Client: A lysine on one strand of my target sits right against the light chain of my antibody Fv. The target is a LytR/AlgR family transcriptional regulator from Eubacteriales, possibly just one domain of it.

Target: MKLICREGDVNLTKDNFVYAESELHYVSIWVLENDALQKYSLRITLDGLEKQITVSDIWRIHKSFLVNATYVKAIRRYGVNLTTGNILSVSRAKYNAIQQKYTEYNRKICK

Starting Fv: VH: QVQLVQSGAEVKKPGSSVKVSCKASGGSFRDYAFSWVRQAPGQGLEWMGGIIPYSGTANYAQKFQGRVTITADESTSTAYMELSSLRSEDTAVYYCARKRFGGLRLSFWGQGTLVTVSS VL: DIVMTQSPDSLAVSLGERATINCKSSQSSSELENLRKSVAWYQQKPGQPPKLLIYWDFKRRSGVPDRFSGSGSGTDFTLTISSLQAEDVAVYYCQQDYDGRLTFGQGTKVEIK

Consultant: That is Lys73, numbering sequentially along each chain. Target residues take no prefix, while H: and L: mark the antibody's heavy and light chains. Every structure and effect here is computed, and none has experimental confirmation. The template means the best design so far.

Client: Is L:S29P favourable or unfavourable for binding?

Consultant: Favourable, by prediction, so it enters the template. Neither serine nor proline keeps a steady target contact from this CDR-L1 position. Proline may stiffen the loop ahead of the residues that bind, but the contacts don't explain the gain.

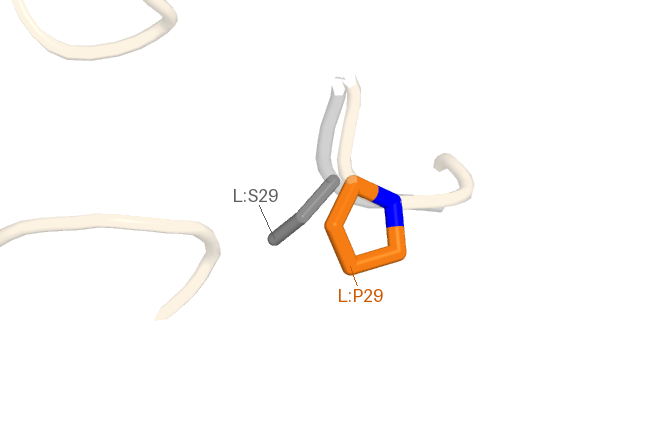
L:S29P, with no target residue near enough to draw; close-ups show the old side chain gray, the new orange and target residues blue. Dashes in these pictures mark polar contacts in a single prediction; the description keeps to bonds found in a majority of the models.

Client: How would you tag H:G103L with L:R36T: better, worse or tie?

Consultant: Far worse, as modelled, with no reliable placement on the target. H:Gly103 in CDR-H3 grazes Thr83 and Thr84, and L:Arg36 in CDR-L1 hydrogen-bonds to the Ile109 backbone. Leucine might crowd the first spot and threonine may be too short for the second; this design can't separate them.

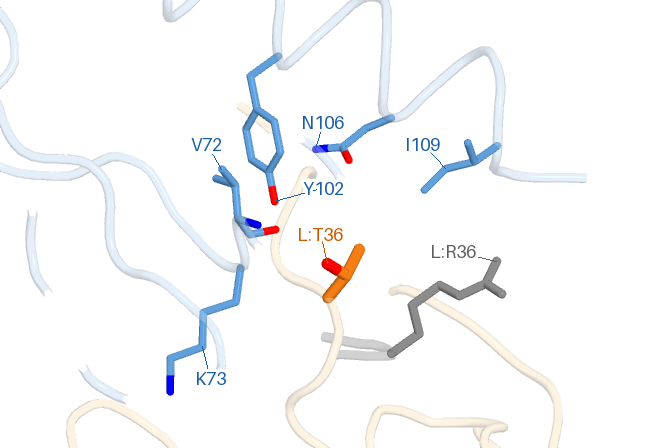
L:R36T laid onto the earlier pose, with target Tyr102, Asn106 and Ile109.

Client: Would ordering H:G102I with L:L32N give me a better binder?

Consultant: No, a worse one is predicted. H:Ile102 only brushes Thr84, as glycine does, plus Asn86. L:Asn32 keeps the leucine's backbone bond to Ile75 and adds a hydrogen bond to Gln99, but L:Glu31 loses its bond to Asn106. Burying a polar amide may cost more than it returns, though either change could be responsible.

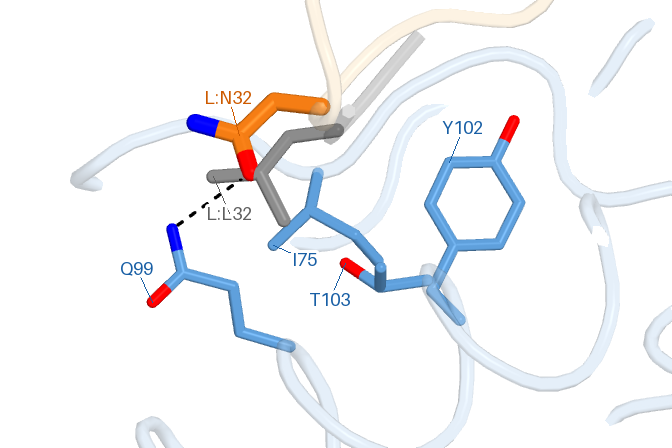
L:L32N with target Ile75, Gln99, Tyr102 and Thr103.

Client: What is the binding consequence of L:K37G?

Consultant: Greatly reduced binding is expected. L:Lys37 in CDR-L1 lies against Lys73 and Thr83 and hydrogen-bonds to the Thr70 backbone, whereas glycine just skims Thr83. The pose shifts, and L:Glu31 loses Thr103, Asn106 and Arg107. The lysine's long chain and terminal amine seem to anchor the loop.

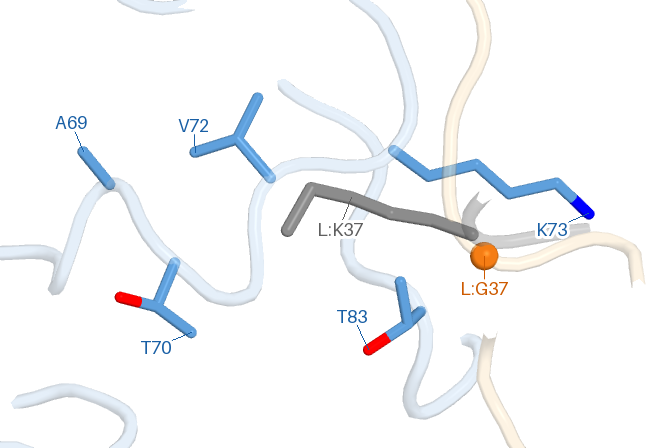
L:K37G with target Thr70, Lys73 and Thr83.

Client: Is H:S107G with L:G100R favourable?

Consultant: Yes, it is predicted to be, and both changes join the template. H:Ser107 in CDR-H3 grazes Asp35, but neither its replacement nor L:Arg100 in CDR-L3 holds a steady contact. Elsewhere, L:Arg36 settles against Ile109, L:Lys37 bonds to the Ala69 backbone and L:Tyr55 to Asp35, while L:Asp99 loses its salt bridge to Arg76. The benefit looks indirect, and neither change can claim it alone.

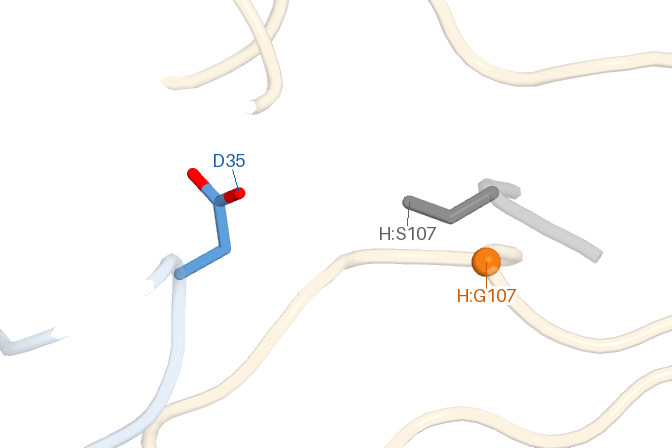
H:S107G with target Asp35.

Client: Better, worse or tie for L:S38T?

Consultant: A predicted tie, so the template stands. Threonine's extra methyl turns a glancing CDR-L1 contact with Lys73 into proper packing. H:Gly102 gains a backbone bond to Thr84 and L:Lys37 a bond to Tyr105, but L:Trp56 leaves the target's Leu32. These shifts may cancel out.

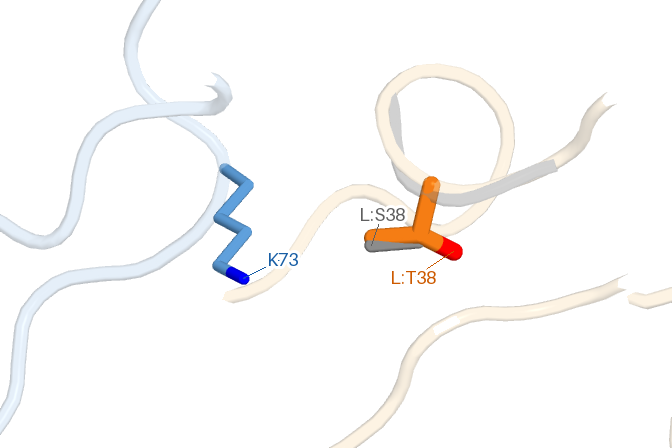
L:S38T with target Lys73.

Client: Would H:L104S get me a better binder?

Consultant: No, an equivalent one is expected, and leucine stays. H:Leu104 in CDR-H3 rests against Asp35, while serine only brushes Thr83. H:Arg105 gains a bond to the Asp35 backbone and escapes the like charge of Lys73, which may make up for the lost packing.

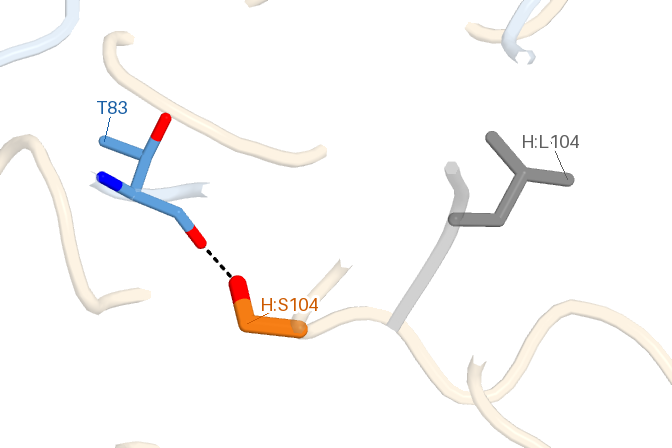
H:L104S, with the old binder laid onto the new pose, beside target Thr83.

Client: Summarise what H:Y32L with H:K99L does to binding.

Consultant: Binding is enhanced in the prediction, and both are carried forward. Neither the CDR-H1 position nor the CDR-H3 one touches the target steadily, before or after. L:Lys37 gains a hydrogen bond to Tyr105, but that also appears with L:S38T, a tie, so the contacts leave the gain unexplained.

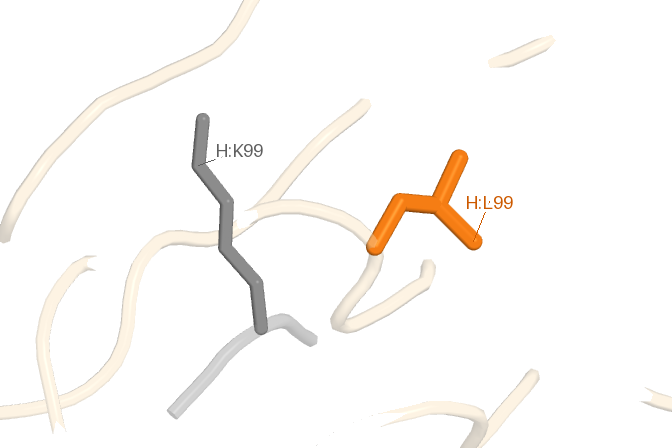
H:K99L, with the old binder laid onto the new pose and no target residue near enough to draw.

Client: Is H:L104M with L:L32I favourable or unfavourable?

Consultant: Strongly unfavourable, as computed, with no dependable pose. In this template H:Leu104 only grazes Asp35 and Ala36, whereas L:Leu32 in CDR-L1 pairs its backbone with Ile75 and lies against Gln99. Since serine is tolerated at the heavy position, I suspect isoleucine, whose branch near the backbone could disturb that pairing. That remains an inference.

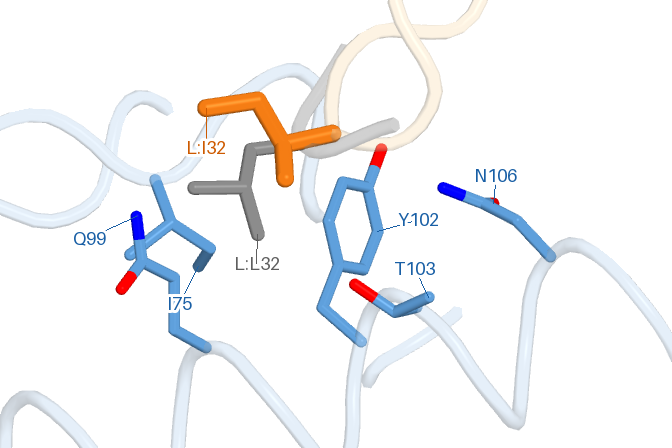
L:L32I with target Ile75, Gln99 and Tyr102.

Client: Which tag goes on L:N34K with L:D97R?

Consultant: Worse, by a wide predicted margin, and the complex no longer settles convincingly. L:Asn34 in CDR-L1 pairs its backbone with Lys73 and hydrogen-bonds to Asn106, while L:Asp97 in CDR-L3 lightly touches Lys73. Both changes put long, positive side chains near that lysine, so repulsion or crowding from either is plausible.

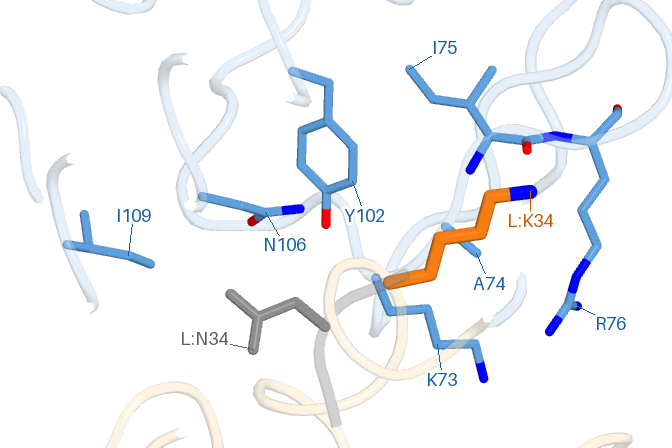
L:N34K laid onto the earlier pose, with target Lys73, Ile75 and Asn106.

Client: Would I get a better binder by ordering H:F101T with L:Y55R?

Consultant: No, the prediction is a much worse one. H:Phe101 in CDR-H3 covers Ala36, Leu37 and Thr84, while threonine scarcely reaches Leu37. In the framework, arginine trades L:Tyr55's hydrogen bond and packing at Asp35 for a salt bridge. L:Trp56 also loses Thr84, L:Lys59 loses Leu32, and L:Lys37 loses Tyr105. The charge pair apparently can't repay the loss of both aromatic rings.

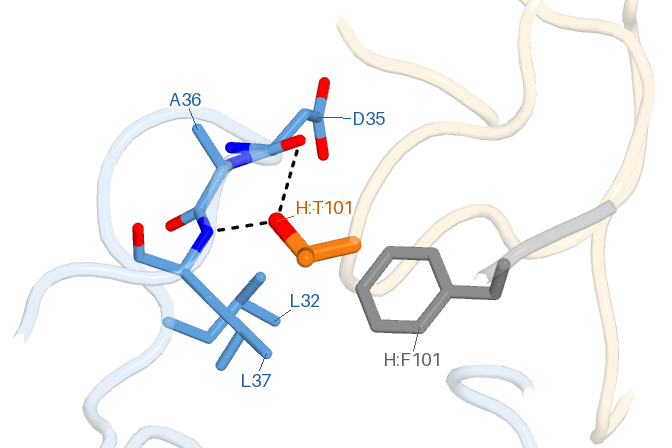
H:F101T, with the old binder laid onto the new pose, beside target Asp35, Ala36 and Leu37.

Client: What follows for binding from L:E31Q with L:W56N?

Consultant: Sharply reduced binding is predicted, with no trustworthy pose. L:Glu31 in CDR-L1 meets Thr103 and Asn106 and forms a salt bridge with Arg107, which neutral glutamine cannot do. L:Trp56 in CDR-L2 spreads over Tyr71, Thr83 and Thr84, too broad a surface for asparagine. Either loss might suffice.

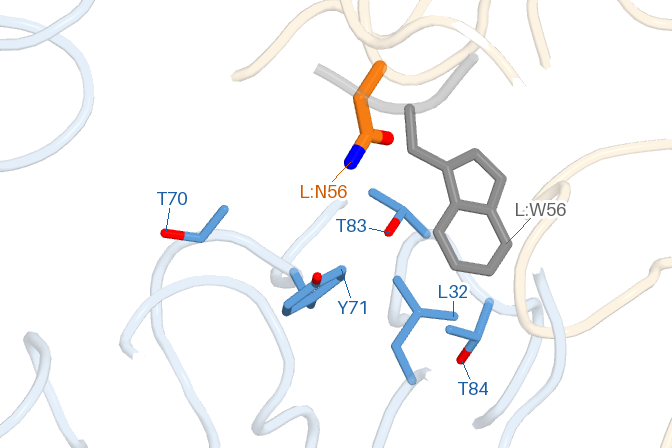
L:W56N with target Tyr71, Thr83 and Thr84.

Client: Is the reversion H:L32Y favourable or unfavourable?

Consultant: Neither; it looks neutral in the prediction, and the template keeps leucine. Neither side chain holds a target contact. This suggests that H:K99L supplies the gain from the earlier pair, perhaps by shaping the base of CDR-H3.

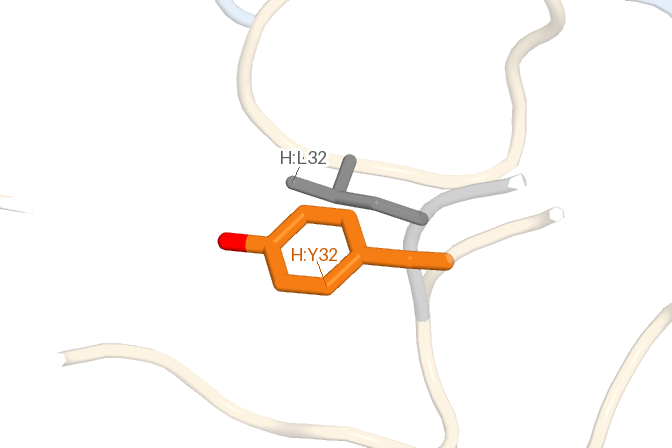
H:L32Y, with no target residue near enough to draw.

Client: How do you tag L:Y55F with L:K59I?

Consultant: Much worse, as modelled, and the binding pose becomes uncertain. Phenylalanine lacks the hydroxyl that L:Tyr55 can offer Asp35. L:Lys59 in CDR-L2 lies along Leu32 and Tyr71 and hydrogen-bonds to the latter, which isoleucine's side chain can't do. The polar tips probably matter, though their shares are unresolved.

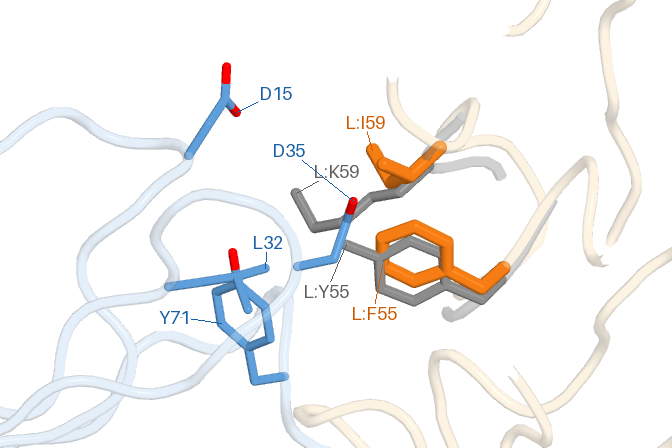
L:K59I and L:Y55F laid onto the earlier pose, with target Leu32, Asp35 and Tyr71.

Client: Would ordering L:R36S improve on what I have?

Consultant: No, a far worse binder is expected, with no credible docking. L:Arg36 lies against Ile109 and bonds to its backbone, and serine presumably can't span the distance. As this change comes alone, it also suggests that short threonine could account for the earlier loss with L:R36T.

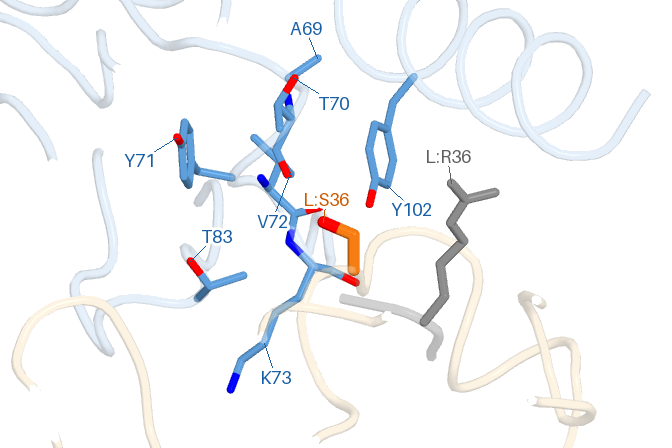
L:R36S laid onto the earlier pose, with target Tyr71, Lys73 and Tyr102.

Client: And the binding consequence of L:Y98S?

Consultant: Essentially unaltered, by prediction, so tyrosine stays. L:Tyr98 in CDR-L3 only brushes Arg76, and serine makes no lasting contact. The ring seems to contribute little at this edge.

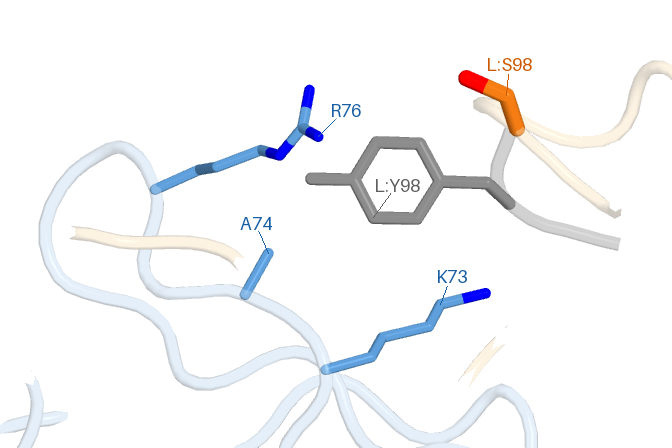
L:Y98S with target Lys73, Ala74 and Arg76.

Client: Which design is best overall?

Consultant: The one carrying L:S29P, L:G100R, H:S107G, H:Y32L and H:K99L. It is predicted to be far better than the start, with moderate confidence in its interface.

Final Fv: VH: QVQLVQSGAEVKKPGSSVKVSCKASGGSFRDLAFSWVRQAPGQGLEWMGGIIPYSGTANYAQKFQGRVTITADESTSTAYMELSSLRSEDTAVYYCARLRFGGLRLGFWGQGTLVTVSS VL: DIVMTQSPDSLAVSLGERATINCKSSQSPSELENLRKSVAWYQQKPGQPPKLLIYWDFKRRSGVPDRFSGSGSGTDFTLTISSLQAEDVAVYYCQQDYDRRLTFGQGTKVEIK

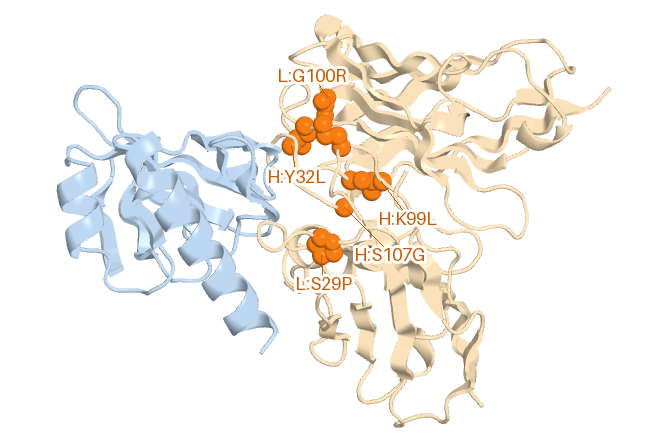
The final complex, with the target pale blue, the binder pale orange and side chains that differ from the start as orange spheres.

Client: So what does this target want from a binder?

Consultant: The predictions favor a CDR-L1 that pairs its backbone with Lys73 and Ile75 through L:Asn34 and L:Leu32. The clearest needs are long, basic side chains at L:Arg36 and L:Lys37, reaching backbone at Ile109 and Thr70. Acidic L:Glu31 and L:Glu33 complement Arg107 and Arg76.

On evidence from paired changes, they also favor aromatic bulk at H:Phe101 over Ala36 and Leu37 and at L:Trp56 over Tyr71 and Thr83, with hydrogen-bonding tips on L:Tyr55 for Asp35 and L:Lys59 for Tyr71. Avoid shortening these anchors, and be wary of replacing L:Leu32 or adding positive charge beside Lys73. The predicted gains come from keeping that core and adjusting loop positions with little or no target contact.